The target is an ABC transporter substrate-binding protein from Burkholderia. Its site combines an exposed strand, a largely hydrophobic surface formed by helices and strands, and the loops around them.

Target sequence: MTPLAARRPVRLALAVLASVAITLAHAQVDGQLVDTPLLLIADAIRNGHAHGIVAGPIAEQFRRQFNASGLLTVDVSTVRSLRNPECKRLKLVWSQAGASTPNGPDTAVLTTEMNICADGSPPGDSE

The starting design is a 64-residue minibinder: MKKKKKSLFNMVEKVKLKLDGKEVEIDFPEAVASELSEEELAKMSIDEAFLVQPDAIVKKYKKQ

The predicted pose of the binder on its target:
């Protein structure tokens, strides 16, 4: 009676190792990986600052517009509190590495200030 | 006599770009308003604003 030999945990162990490796690679990347900065905005409102690497459609637009070869990152910091405690004025600094210029590759630094609430909605007029 | 909407005008105001030793700035609502209808602006989400942001500022950058 040897049915236990047909059931090898090797494939399960490989799947676990692959999951751990993906997690470790994420931890080695500078900041949280996001498709939109909304999670970073919420984090910055709660914690004062957030940093992330942007992927997906927003990153594709930056890559296309800047003819770029590098990562897109965003740094979110608090400029000041608004009347609603869930809302703040934030500063977003986008860095597009490897933007093409006539003088060779350079980092495009794009700075935006915005008034926004933790849920991604605009604050009211009185805020 | 337009009622001010809680949208792009209340969230994103100015966008500044530094690249290749040059610096340009746009008033984002004004720059996008020249390209989009009032109806399109009123419907714009913050994610859509982030999508069009690089295009809007690069247009200004290339004009200089």
């Amino acid at each position: 009676m040897t049915p236990l030999a047909a059931r090898r945990p090797v494939r399960l162990a490989l799947a676990v190792l692959a999951s751990v490796a993906i997690t470790l690679a994420h931890a080695q990347v500078d900041g949280q990986l996001v498709d939109t900065p909304l999670l970073l905005i919420a984090d910055a409102i709660r914690n004062g600052h957030a940093h992330g690497i942007v992927a997906g459609p927003i990153a594709e637009q930056f890559r296309r517009q800047f003819n770029a070869s590098g990562l897109l990152t965003v740094d979110v910091s608090t400029v000041r509190s608004l009347r609603n405690p869930e809302c703040k004025r934030l500063k977003l600094v986008w860095s597009q590495a490897g933007a093409s210029t006539p003088n060779g590759p350079d980092t495009a630094v794009l700075t935006t200030e915005m008034n926004i609430c933790a849920d991604g909605s605009p604050p009211g007029d009185s805020e | 006599m337009k009622k001010k909407k809680k949208s792009l005008f209340n969230m994103v105001e100015k966008v500044k770009l530094k690249l290749d030793g040059k610096e340009v700035e746009i008033d984002f609502p004004e720059a996008v308003a020249s390209e989009l209808s009032e109806e399109e602006l009123a419907k714009m989400s913050i994610d859509e604003a982030f999508l069009v942001q690089p295009d809007a500022i690069v247009k200004k950058y290339k004009k200089q």

All structures here are computed models, and all binding outcomes are predictions drawn from them, not measurements.

In the starting model, the binder's first strand, including residues 15 to 19, pairs with the target strand around V109 and T111. Its third helix lays residues from I46 to V58 across the neighboring surface, while an early loop reaches target P122. Each candidate modifies the running best, initially the starting design, and its substitutions are kept only if it ranks better.

## Candidate 1

What happens with K18F+D55S, which changes the binder's first strand and third helix? The ranking stays about the same. Position 18 hydrogen-bonds to target V109 through the backbone, which phenylalanine does just as lysine did. S55 loses the hydrogen bond to target Q65 but still rests against it, suggesting that this bond is dispensable.

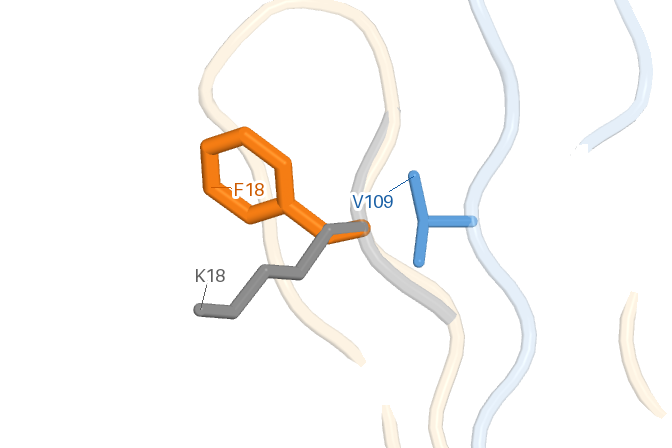
K18F beside target V109, with the old side chain gray, the new one orange and the target blue. Here and below, any dashes link polar atoms that lie close in one sampled model; some don't hold up in repeat predictions, and the text doesn't count them.

## Candidate 2

Does K2S, in the binder's opening loop, make a difference? The calculation has no real preference. Neither lysine nor serine holds a lasting contact with the target, so the lost charge probably contributed little to the interface.

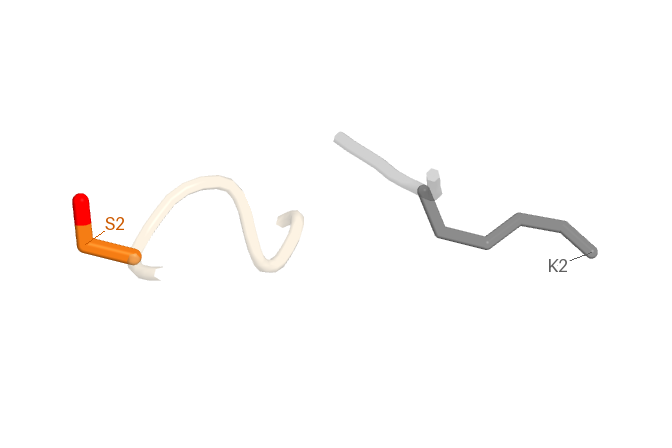
K2S, with the old binder overlaid on the new pose and no target residue near enough to draw.

## Candidate 3

How does an aromatic ring fare in the third helix, as I46Y? It ranks level with the running best. Isoleucine touches target M114, and the larger tyrosine also reaches I116 and P122. Covering more surface does not necessarily strengthen predicted binding.

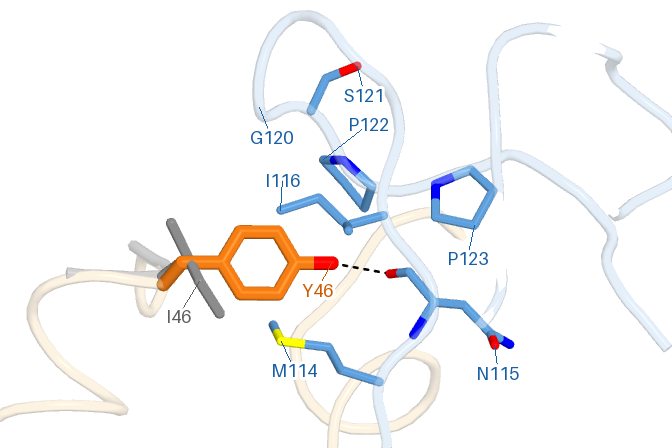
I46Y among target M114, I116, P122 and their neighbors.

## Candidate 4

What comes of K18E+L51I, a charge reversal on the strand and a reshaped side chain on the helix? The rank hardly moves. E18 preserves the backbone bond to target V109, and I51 adds target Q61 to leucine's contacts with P57 and I58.

Elsewhere, new hydrogen bonds form to target E113 and N115, while binder D20 comes close to the like charge of target D106. These effects may offset one another.

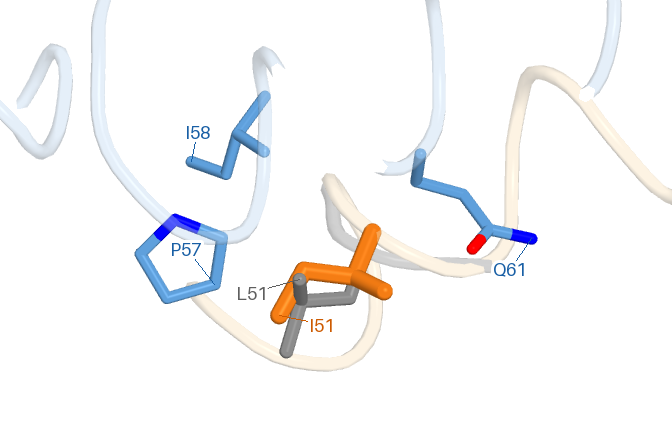
L51I beside target P57, I58 and Q61.

## Candidate 5

Would S7W+K16M, making the early loop and strand more hydrophobic, shift the result? Predicted binding is essentially unchanged. W7 settles against target P122, which serine only grazed, and M16 retains the backbone bond to target T111. Binder L17 and L19 lose touch with target A108 and A99 respectively, so the gains come with losses.

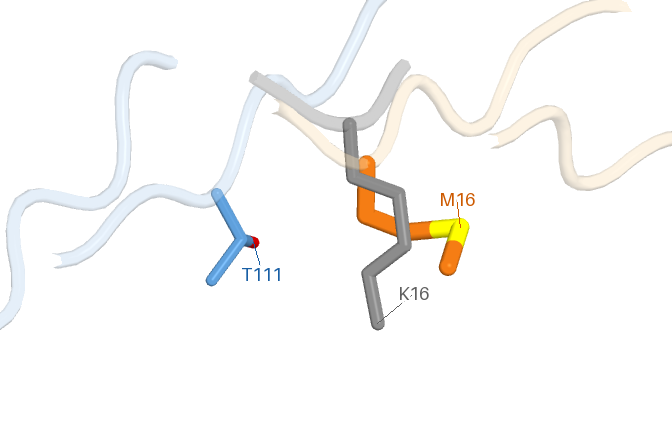
K16M next to target T111.

## Candidate 6

Does moving a side-chain branch matter in the helix substitution I46L? The two versions rank alike. Leucine keeps target M114 and picks up L38. Together with the tyrosine result, this suggests that the nonpolar patch accepts several shapes.

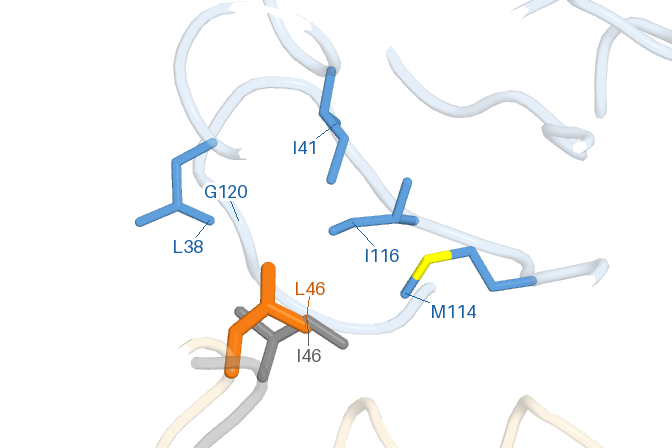
I46L with target L38, I41, M114 and I116.

## Candidate 7

What does the calculation make of K18E+D55A? It neither favors nor disfavors the pair. The strand's backbone bond to target V109 again survives the charge reversal. On the helix, alanine touches target Q65 without aspartate's hydrogen bond, much as serine did.

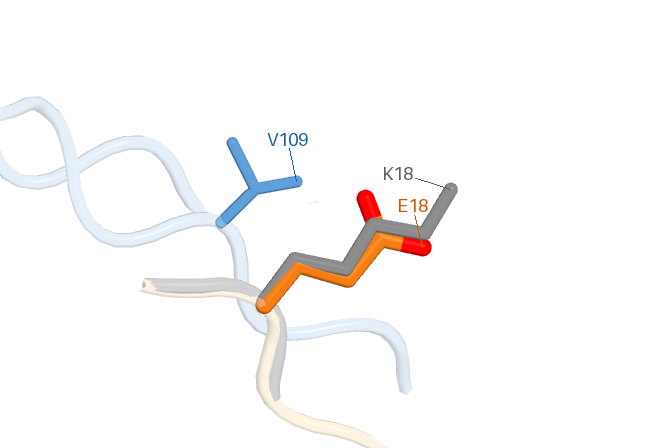
K18E alongside target V109.

## Candidate 8

How does the more flexible side chain of L51M do on the helix? It ranks about as leucine does. Methionine maintains the nonpolar contacts with target P57 and I58 and extends to Q61, an addition that apparently counts for little here.

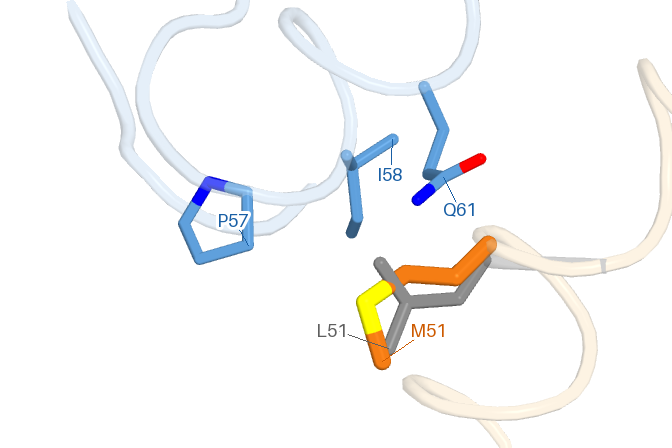
L51M near target P57, I58 and Q61.

## Candidate 9

And the same exchange on the strand, L17M? No clear difference emerges. Both side chains lie against target F66, with methionine trading A108 for L110, while binder L19 slips away from target A99. One hydrophobic arrangement seems to stand in for another.

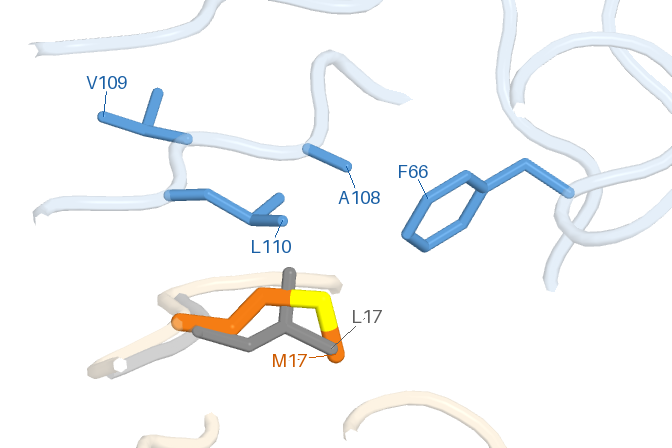
L17M among target F66, A108, V109 and L110.

## Candidate 10

What follows from M11I, which puts a branched residue in the early loop? The candidate holds roughly the same rank. Isoleucine stays on target P122 but gives up methionine's contact with I116 and backbone bond to N115. Binder I46 now touches target I116, which may compensate, or the lost contacts may simply matter little.

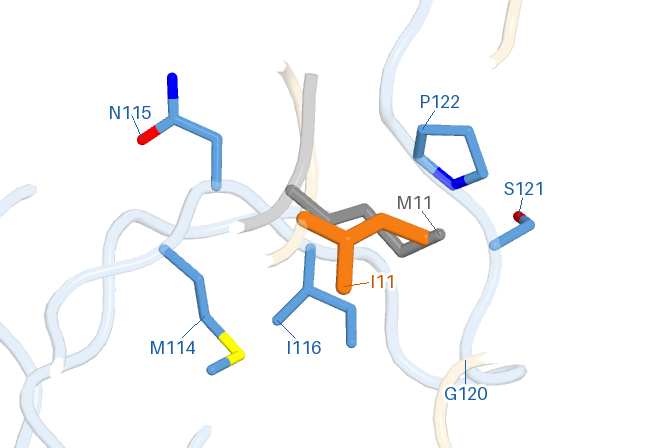
M11I with target M114, N115, I116 and P122.

## Candidate 11

Is the strand sensitive to losing a charge through K16L? The prediction is much the same as before. Leucine, like lysine and methionine, bonds to target T111 through its backbone. As at position 18, the pairing appears to ask little of the side chain.

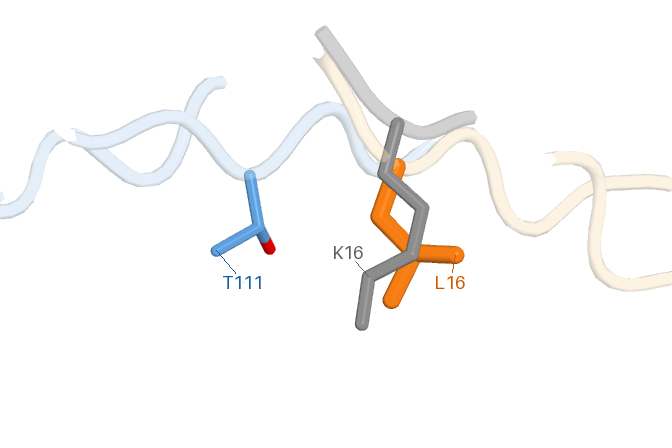
K16L beside target T111.

## Candidate 12

Where does D55H, replacing an acid on the helix with histidine, rank? It comes out about even. Histidine reproduces both the contact and the hydrogen bond with target Q65, and the backbone of binder L51 gains a bond to target Q61. Variants with and without the Q65 bond have now ranked alike.

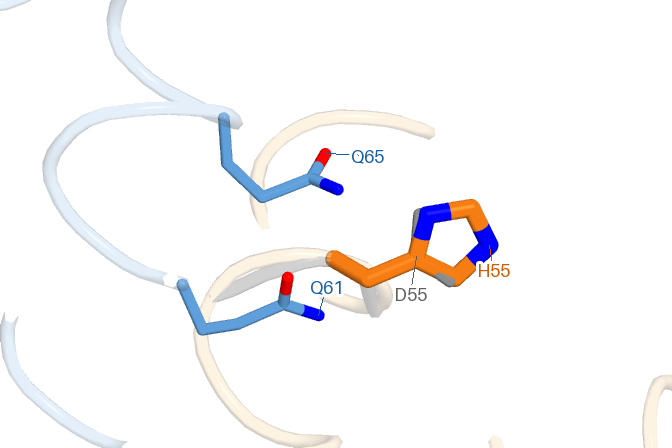
D55H near target Q61 and Q65.

## Candidate 13

What if V15E+F50E places glutamates on both the strand and the helix? The candidate ranks far worse. In the running best, V15 touches target L110, and F50 nestles among target P37, I41, I58, L92, W94 and M114.

The variant cannot be placed reliably on the target, so its contacts are unknown. A likely cause is the cost of taking charged groups out of water and setting them against nonpolar residues, though the blame cannot be divided between the substitutions.

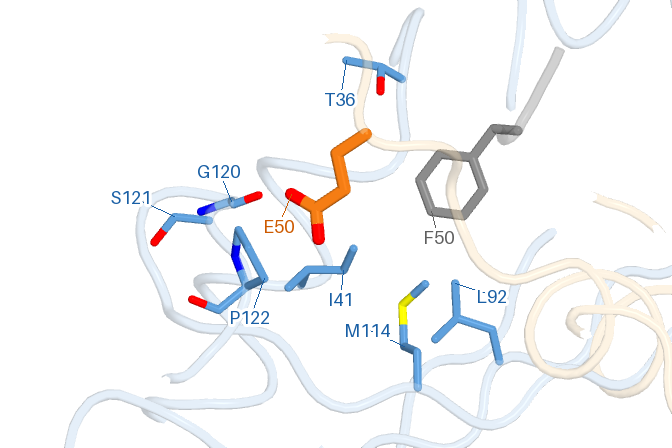
F50E, with the variant overlaid on the earlier design's pose, near target T36, I41, L92 and M114.

## Candidate 14

How does the strand respond to the extra bulk of L19W? The ranking is practically unmoved. Tryptophan keeps target F66 and A108 and hydrogen-bonds to the backbone of S100, but lacks leucine's contacts with A99, T101 and D106. Binder D20 also lets go of target N103, so the new bond may only balance the losses.

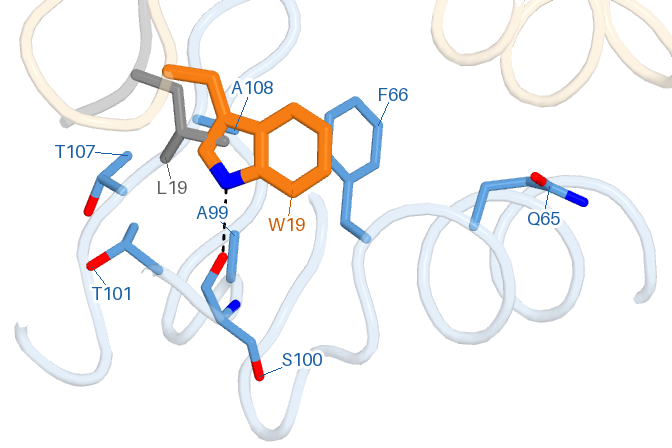
L19W among target F66, A99, S100, T101 and A108.

## Candidate 15

What is the effect of P54L, within the third helix? It is predicted to strengthen binding, and this candidate becomes the running best. Proline touches target Q61, F62 and Q65, and leucine keeps these while reaching the ring of F66.

Leucine may fill this partly aromatic surface more fully, and it restores the backbone NH that proline lacks, which could steady the helix. Nearby contacts shift too: binder I46, D47 and L51 gain target I116, I58 and Q61 respectively, while L51 leaves P57, Q53 leaves L110 and D55 loosens from Q65.

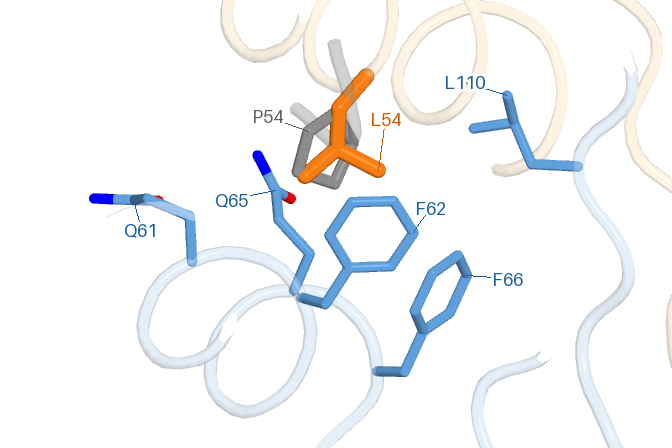
P54L with target Q61, F62, Q65, F66 and L110.

## Candidate 16

With P54L carried forward, how does I57E fare a turn farther along the helix? The calculation strongly disfavors it. Isoleucine sits against target L110, whereas glutamate hardly reaches it. Binder L19, F50 and L54 also lose contact with target A99, I41 and Q65 respectively. A charged group is a poor partner for leucine, and the mismatch plausibly disturbs how the binder sits.

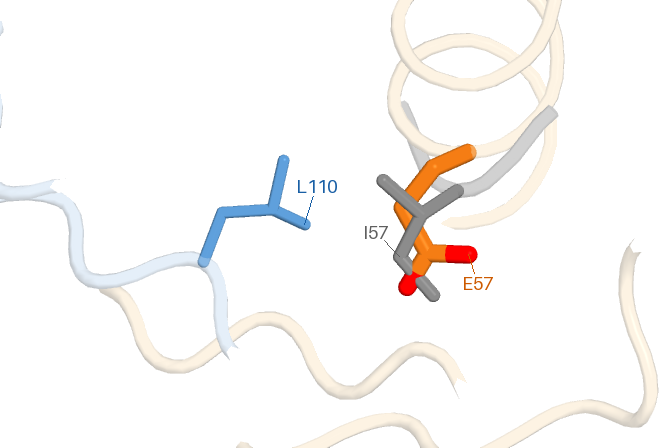
I57E beside target L110.

## Candidate 17

What happens when D55G removes a helix side chain altogether? The design ties, roughly, with the running best. Aspartate now only brushes target Q65, and glycine makes no persistent contact, so there seems to be little to lose. Even glycine's tendency to loosen helices brings no evident penalty.

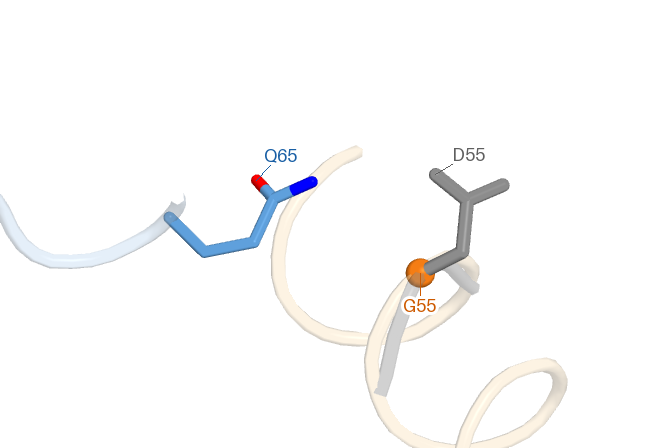
D55G near target Q65.

## Candidate 18

How do the adjacent helix substitutions F50Y+L51E compare? They are predicted to weaken binding and are not kept. Y50 retains target W94 and M114, touches I58 and hydrogen-bonds to T112, but loses phenylalanine's contacts with P37, I41 and L92. Binder Q53 meanwhile loses its own bond to T112.

E51 keeps target Q61 but leaves the nonpolar I58. Added polarity at either position could be responsible, since neither substitution is tested alone.

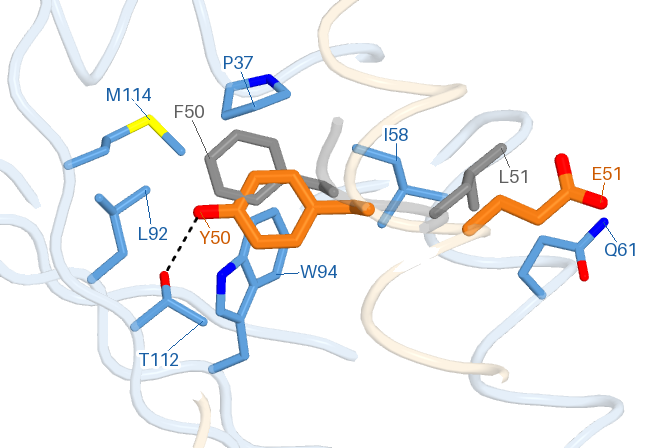
F50Y+L51E among target P37, I58, Q61, L92, W94, T112 and M114.

## Candidate 19

What about K3Y+L51I, in the opening loop and the helix? The pair ranks better and is carried forward. Y3 just skims target D125, where lysine had no lasting contact. I51 keeps target I58 and Q61 and recovers P57. Elsewhere, binder L54 gains target L110 and the M11 backbone bonds to target R89, while I46 trades target M114 for L38 and F50 loses I41.

It is tempting to credit isoleucine's fit, but L51I brought no gain alongside K18E, before P54L. The difference could lie in the altered helix, the accompanying substitution, or both.

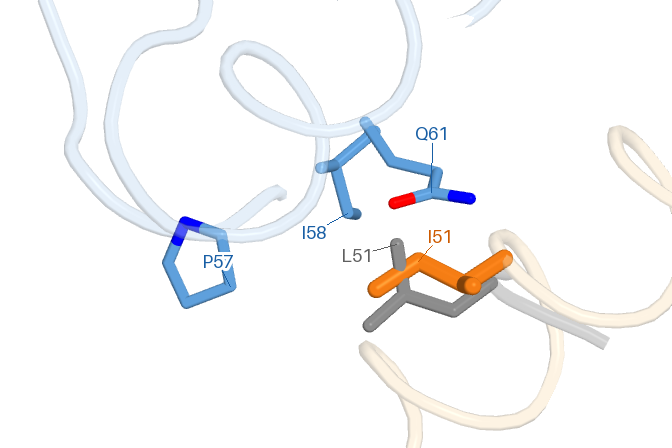
L51I against target P57, I58 and Q61.

## What the predictions favor

The overall best design carries K3Y+L51I+P54L. It ranks far better than the start, and its interface is modeled with confidence.

Final sequence: MKYKKKSLFNMVEKVKLKLDGKEVEIDFPEAVASELSEEELAKMSIDEAFIVQLDAIVKKYKKQ

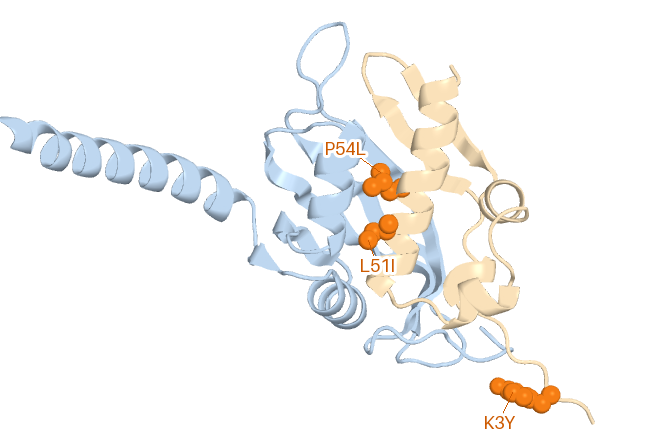
The whole final complex, with the target pale blue, the binder pale orange and the side chains of K3Y+L51I+P54L as orange spheres.

The predictions favor a hydrophobic face on the binder's third helix. That means phenylalanine at 50 in the pocket around target L92, W94 and M114, a nonpolar residue at 51 against P57 and I58, leucine over proline at 54 beside F62 and F66, and isoleucine at 57 against L110. Binder V58 extends this face, and D47 and Q53 hydrogen-bond to target T36 and T112, though these positions were never varied.

The binder's strand supplies backbone pairing at 16 and 18, where charged and nonpolar side chains rank alike. Hydrophobic residues at 15, 17 and 19 cover target L110, F66 and A108. There is room for different bulky side chains at 46, and for considerable variety at 55.

The main thing to avoid is charge on the hydrophobic contact surface. Every disfavored candidate puts glutamate there, although only I57E isolates the effect. Extra contacts or hydrogen bonds around the edges often leave the rank unchanged, and the favored designs keep the center of the interface nonpolar and closely fitted.